The target, an RTX toxin-activating lysine-acyltransferase: MQPNTVDAQALGLAMQLLFKTDRKRFSIAAAYVWLWPAIRLGQLVTIEDEDGVWTGYALWAYLTPETANHLVLQDPPFLPISDWNEGDQLWILDFVAIPGHHRRLARALRHRLRPHFKQAHRLVRDKTGAMLGTKTYTLRKDG

The starting antibody Fv: VH: QVQLVQSGAEVKKPGASVKVSCKAFGYTFNAYNIHWVRQAPGQGLEWVGWILFVNGNTNYAQKFQGRVTMTRDTSISTAYMELSRLRSDDTAVYYCARDPMSSLKYIIWGQGTMVTVSS VL: DIQMTQSPSSVSASVGDRVTIACRASESVDDFLNWYQQRPGKAPQLLIYAADELGSGVPSRFSGSGSGTDFTLTINSLQPEDFATYYCQQGYKALQTFGGGTKLEIK

Structure prediction before any mutation:
Amino acid sequence: MQPNTVDAQALGLAMQLLFKTDRKRFSIAAAYVWLWPAIRLGQLVTIEDEDGVWTGYALWAYLTPETANHLVLQDPPFLPISDWNEGDQLWILDFVAIPGHHRRLARALRHRLRPHFKQAHRLVRDKTGAMLGTKTYTLRKDG
Amino acid sequence: QVQLVQSGAEVKKPGASVKVSCKAFGYTFNAYNIHWVRQAPGQGLEWVGWILFVNGNTNYAQKFQGRVTMTRDTSISTAYMELSRLRSDDTAVYYCARDPMSSLKYIIWGQGTMVTVSS
Amino acid sequence: DIQMTQSPSSVSASVGDRVTIACRASESVDDFLNWYQQRPGKAPQLLIYAADELGSGVPSRFSGSGSGTDFTLTINSLQPEDFATYYCQQGYKALQTFGGGTKLEIK
Repeated sequence: MQPNTVDAQALGLAMQLLFKTDRKRFSIAAAYVWLWPAIRLGQLVTIEDEDGVWTGYALWAYLTPETANHLVLQDPPFLPISDWNEGDQLWILDFVAIPGHHRRLARALRHRLRPHFKQAHRLVRDKTGAMLGTKTYTLRKDG
Repeated sequence: QVQLVQSGAEVKKPGASVKVSCKAFGYTFNAYNIHWVRQAPGQGLEWVGWILFVNGNTNYAQKFQGRVTMTRDTSISTAYMELSRLRSDDTAVYYCARDPMSSLKYIIWGQGTMVTVSS
Repeated sequence: DIQMTQSPSSVSASVGDRVTIACRASESVDDFLNWYQQRPGKAPQLLIYAADELGSGVPSRFSGSGSGTDFTLTINSLQPEDFATYYCQQGYKALQTFGGGTKLEIK
């Protein structure tokens, strides 16, 4: 599937948001590795202001247990685009908002995922980036 | 912008099946749901089910379990709803609605497909 | 299934009026509640999502409120294009349900 202007515009909006956060210190390569697959696949949720400018985003993938384990063990972590939807485990890969908007983003993410998934997983890292473990969140108990 | 275009009206006899299509134009994102919702003449909206476009997972309303099958073809951005063993009270307009995972704010609906079941 | 009950089933009002429509769920749906508008002969359109957030392009005269089981849609200063049928819908469970609808008619 070839990229188009909509995907490029989404990347631009994401970069504007990142500039307003402590993520502005990340390399272009680090930002691209996570954002481009999510945008290309549409595996993200956004919140916007009244002008359509992004105030937050969260990204996810559908991983196999094997891919998730491999991702946990990598430094720096890397997930090829071919691996973003191979499995049935929902993994939250990034969660970014301008100050004061984290609850609104969490609400949006919960609204998108809970109707379709029972659980979500994420990586837990300390402030140095060292792996502490994983968390599993229950989104709903019954179908 | 995305548009959903549904297949044309159908007239069917009781006991037959119908397959309605819903094609998305103008988007490359695959992470969305397609909901199917019907409306009998003069009646309210009734949810039939959904299909998650990226992996084909479905959920159907209990009333339609065993009679409805929802599928999709990612190569042509098209979702399908097949309803079997039709009866006269299946006469309705059948809508698809695209529910993009990126934001609830941009739910859009197809134009509807009239399915008439009569002898 | 979660049952969604709308009231009133119909309401007559004049341009400029304020109208409130109620929706009640048989069990808590948190804030997973959408409102749709359907004009005669047209497909439904999203008005409100997540109980109180405006859909894309929806005028600010529309607002939603509530959580848990009791929800309201409010239309301030009715316009001629607002005469339509309004539906609530819960998205809390995988199995979605609509309310029975409220028809808003010109007095």

The site includes target residues I39 to T46, the aromatic W60 and Y62, and a stretch rich in arginine and histidine from R107 to F117. Numbering is sequential along each chain. All structures are predicted, and changes in binding are a model's assessment of them rather than measurements. Each candidate alters the working design, initially the starting Fv.

What happens with light-chain E53W, in CDR-L2?

Prediction: Binding is expected to stay about the same, so glutamate remains. Its salt bridge to target R107 gives way to tryptophan packing against target R104, R107 and A108, while light-chain D31 gains a salt bridge to target R110. These gains may offset the loss.

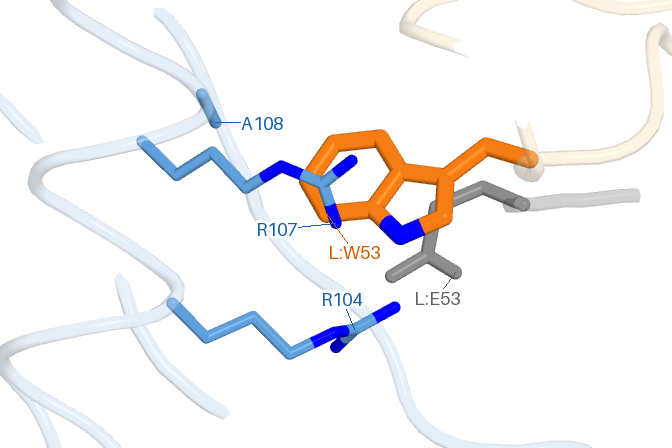
Light-chain E53W beside target R104, R107 and A108, with the old side chain gray, the new one orange and target residues blue. Here and below, any dashes link polar atoms that lie close in one sampled model; some don't hold up in repeat predictions, and the text doesn't count them.

How does light-chain D31I, in CDR-L1, fare?

Prediction: This candidate is expected to be a far weaker binder and is dropped. Aspartate forms a salt bridge with target R107 and a hydrogen bond with target H111. An isoleucine side chain can make neither, a plausible cause, although the variant cannot be placed reliably on the target.

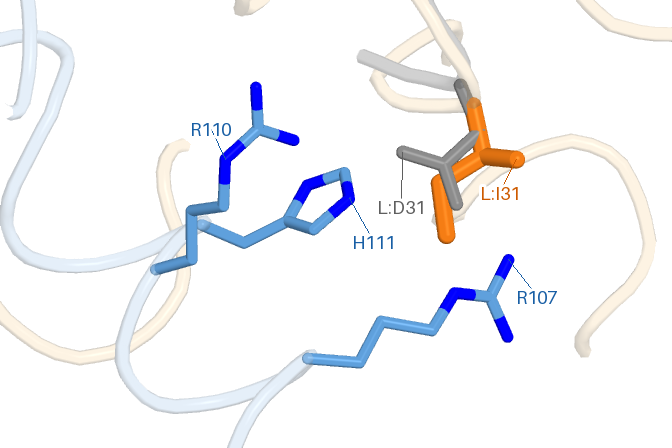
Light-chain D31I laid onto the earlier design's pose, with target R107, R110 and H111.

What does heavy-chain F29K do in CDR-H1?

Prediction: It is predicted to improve binding and enters the working design. Phenylalanine rests against target G42. Lysine instead forms a salt bridge with target D7, hydrogen-bonds to the backbone of I39 and lies along R40 and L41. Its long, charged side chain seems to combine packing with polar bonding, outweighing lost packing between heavy-chain S102 and target L44.

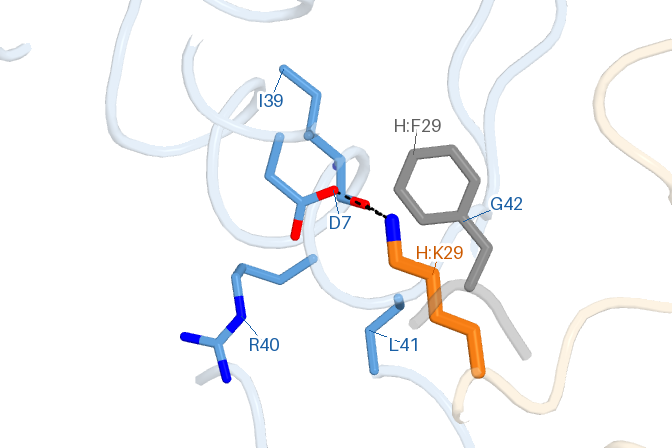
Heavy-chain F29K with target D7 and I39 to G42.

How does heavy-chain N33I, also in CDR-H1, compare?

Prediction: It is superior by the score and is carried forward. Both residues touch target H116, but isoleucine gives up asparagine's hydrogen bond to it, and heavy-chain M101 loses packing against target R112. A nonpolar surface may suit this histidine ring better than a polar partner does.

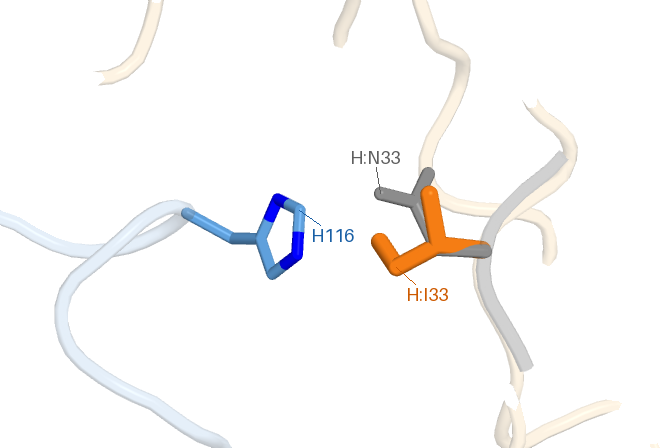
Heavy-chain N33I beside target H116.

What follows from heavy-chain W50Y, in CDR-H2?

Prediction: The substitution is expected to hurt greatly, so tryptophan stays. Either ring contacts target H116, and light-chain F32 even gains contact with target P115. The contacts do not explain the drop, though the larger tryptophan may cover the histidine more fully.

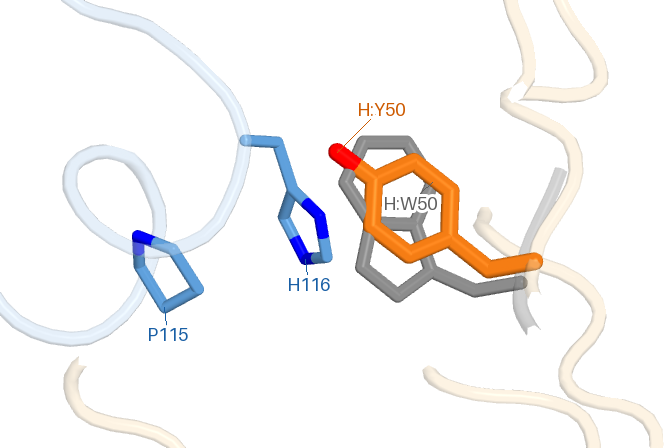
Heavy-chain W50Y with target P115 and H116.

What is the effect of heavy-chain K29Y?

Prediction: It is far inferior by the score, and lysine is kept. Tyrosine lies against target R40, L41 and G42, but trades the salt bridge to D7 for a hydrogen bond and loses the bond to I39. Heavy-chain N55 gains a hydrogen bond to target D88, while heavy-chain A31 loses contact with target G42 and heavy-chain P100 loses its backbone bond to target R112. The penalty may reflect these wider shifts.

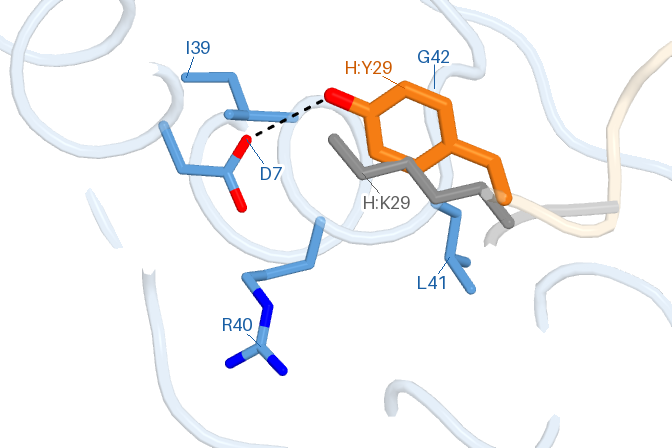
Heavy-chain K29Y with target D7 and I39 to G42.

How does heavy-chain A31M, in CDR-H1, affect the design?

Prediction: The score is essentially level, and alanine stays. Methionine keeps the contacts with target G42 and Q43 and extends to W60 and Y62. Other contacts appear, including a salt bridge from light-chain E53 to target R104, but heavy-chain V54 loses its packing against target Y62 and N85. Gains and losses may cancel.

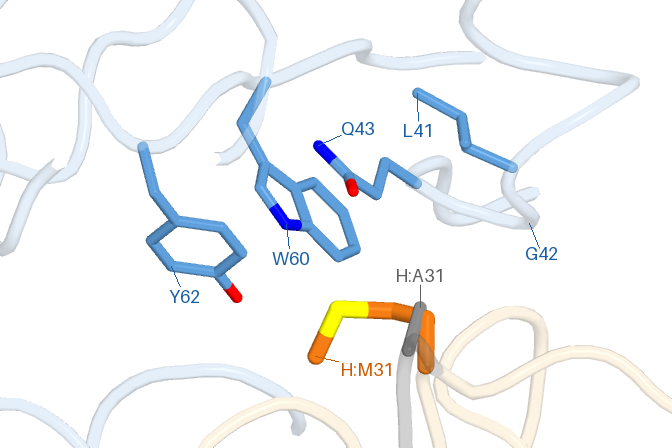
Heavy-chain A31M with target G42, Q43, W60 and Y62.

What happens with light-chain G91Y, in CDR-L3?

Prediction: The substitution is expected to help and joins the working design. Glycine only grazes target P115, whereas tyrosine sits against target H111 and hydrogen-bonds to it. Filling this space apparently outweighs losing the heavy-chain P100 backbone bond to target R112 and the light-chain A50 contact with target H111.

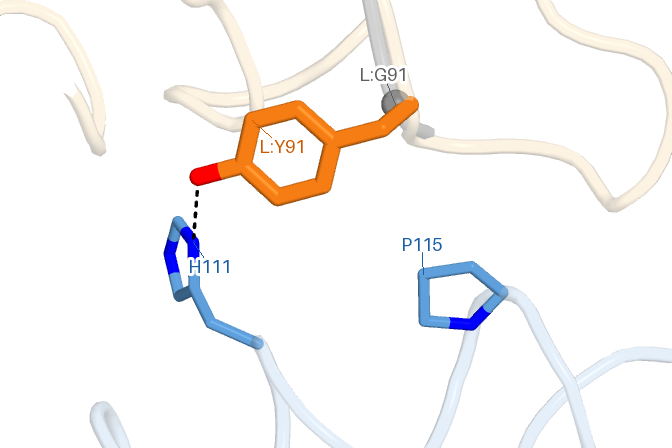
Light-chain G91Y with target H111 and P115.

What does the neighboring light-chain Y92F do?

Prediction: Computed binding hardly changes, and tyrosine is retained. Phenylalanine preserves the packing and backbone hydrogen bond with target R114, losing only the side-chain hydrogen bond. This suggests the hydroxyl contributes little.

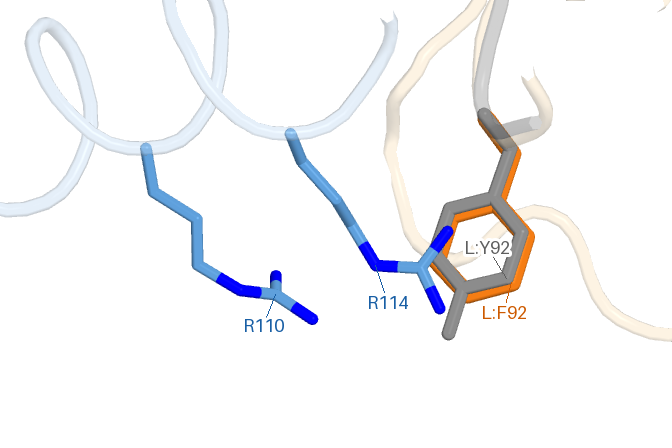
Light-chain Y92F with target R110 and R114.

How does light-chain A50L, in CDR-L2, fare?

Prediction: It is predicted to impair binding and is set aside. Leucine reaches target H111, but the position's backbone hydrogen bond to target R107 disappears. So do the light-chain E53 salt bridge to that arginine and the heavy-chain L104 contact with target R112. Extra bulk may shift the loop, at a cost that new contacts elsewhere with target D7 and P115 do not repay.

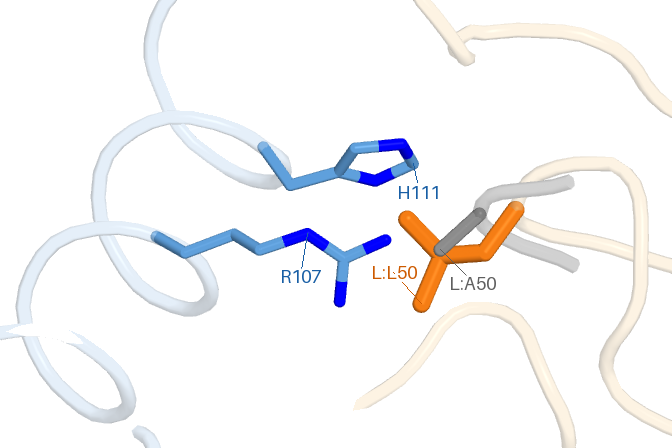
Light-chain A50L with target R107 and H111.

What follows from heavy-chain N59S, in CDR-H2?

Prediction: Similar binding is expected, so asparagine remains. Neither residue touches the target consistently, which probably explains the tolerance. Elsewhere, heavy-chain S102 gains a backbone hydrogen bond to target L44 and heavy-chain K105 a salt bridge to target E48, without evident benefit.

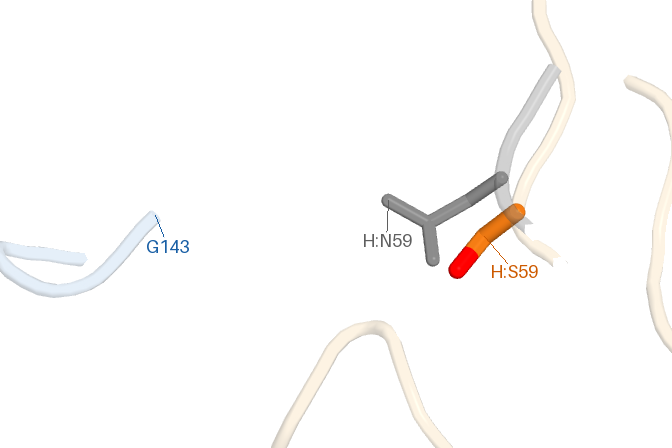
Heavy-chain N59S with target G143.

How does heavy-chain K29Y compare in the working design that now carries light-chain Y91?

Prediction: The two are about equal by the score, and lysine stays. Tyrosine makes the same contacts as before, but this time no losses appear elsewhere. Heavy-chain Y27, S102 and K105 gain contacts with target N4, L44 and E48, respectively. The earlier penalty therefore seems to depend on the surrounding interface, and the missing salt bridge alone cannot explain it.

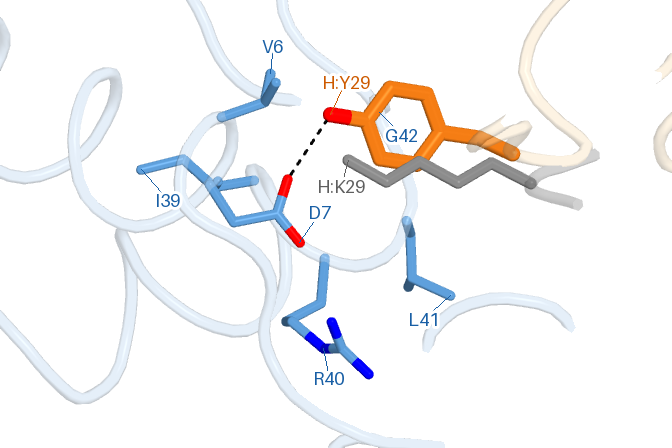
Heavy-chain K29Y with target V6, D7 and I39 to G42.

What is the effect of light-chain Y91L?

Prediction: Modelled binding holds steady, and tyrosine is kept. Leucine leaves target H111 for P115, while heavy-chain L104 and light-chain D31 pick up packing against that histidine. Heavy-chain D99 loses its salt bridge to target R112, and light-chain Y92 a hydrogen bond to target R114. Since leucine matches tyrosine, occupying the space may matter more than any particular bond.

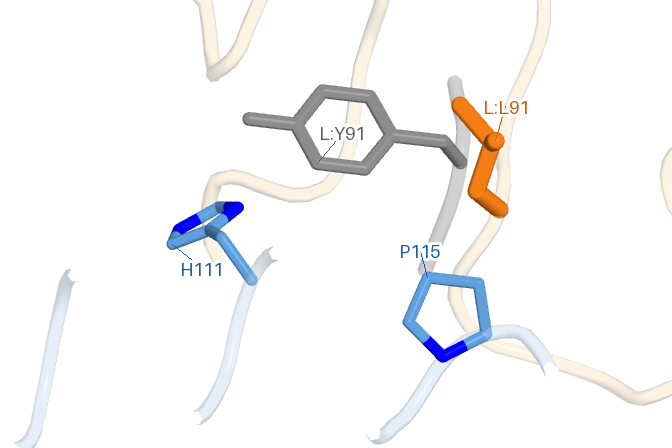
Light-chain Y91L with target H111 and P115.

What does heavy-chain S102F do in CDR-H3?

Prediction: It is expected to make little difference, so serine remains. Serine only brushes target L44, V45 and T46, while phenylalanine settles against L44 and T46. The contacts do not reveal why this added packing brings no advantage.

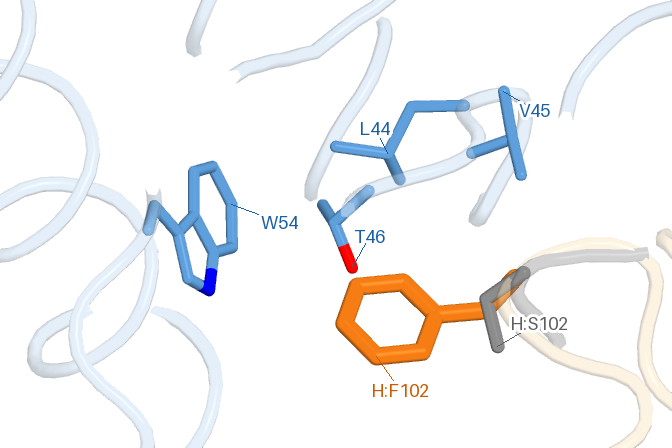
Heavy-chain S102F with target L44, V45, T46 and W54.

The best design overall combines heavy-chain F29K + N33I with light-chain G91Y. Its interface is modelled with confidence, and it is expected to be a far stronger binder than the start.

Its sequence: VH: QVQLVQSGAEVKKPGASVKVSCKAFGYTKNAYIIHWVRQAPGQGLEWVGWILFVNGNTNYAQKFQGRVTMTRDTSISTAYMELSRLRSDDTAVYYCARDPMSSLKYIIWGQGTMVTVSS VL: DIQMTQSPSSVSASVGDRVTIACRASESVDDFLNWYQQRPGKAPQLLIYAADELGSGVPSRFSGSGSGTDFTLTINSLQPEDFATYYCQQYYKALQTFGGGTKLEIK

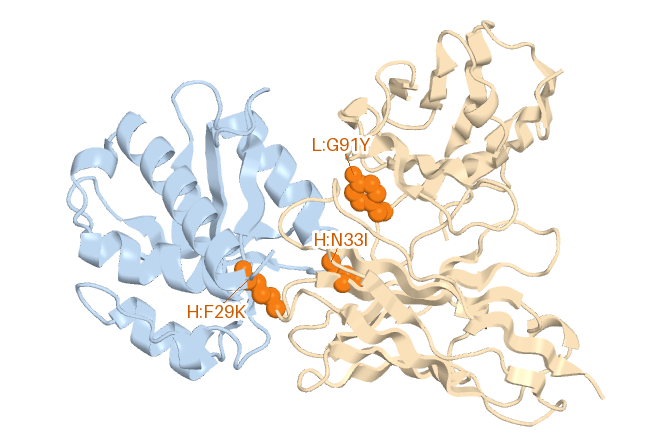
The whole complex, with the target pale blue, the binder pale orange and side chains that differ from the start as orange spheres.

Against this target, the predictions favor acidic residues facing the arginines. Light-chain D31, which engages target R107 and H111, has the clearest support, while light-chain E53 tolerates tryptophan. Around target H116, they favor nonpolar packing from heavy-chain I33 and W50. Light-chain position 91 does well with a substantial side chain, tyrosine or leucine, and light-chain position 92 with tyrosine or phenylalanine against target R114. Near target D7, lysine is the most dependable choice at heavy-chain position 29, with tyrosine matching it in only one setting.

The predictions argue against a hydrophobic replacement for light-chain D31, a smaller ring at heavy-chain W50 and added bulk at light-chain A50. Extra packing at heavy-chain positions 31 and 102 is tolerated but brings no predicted gain.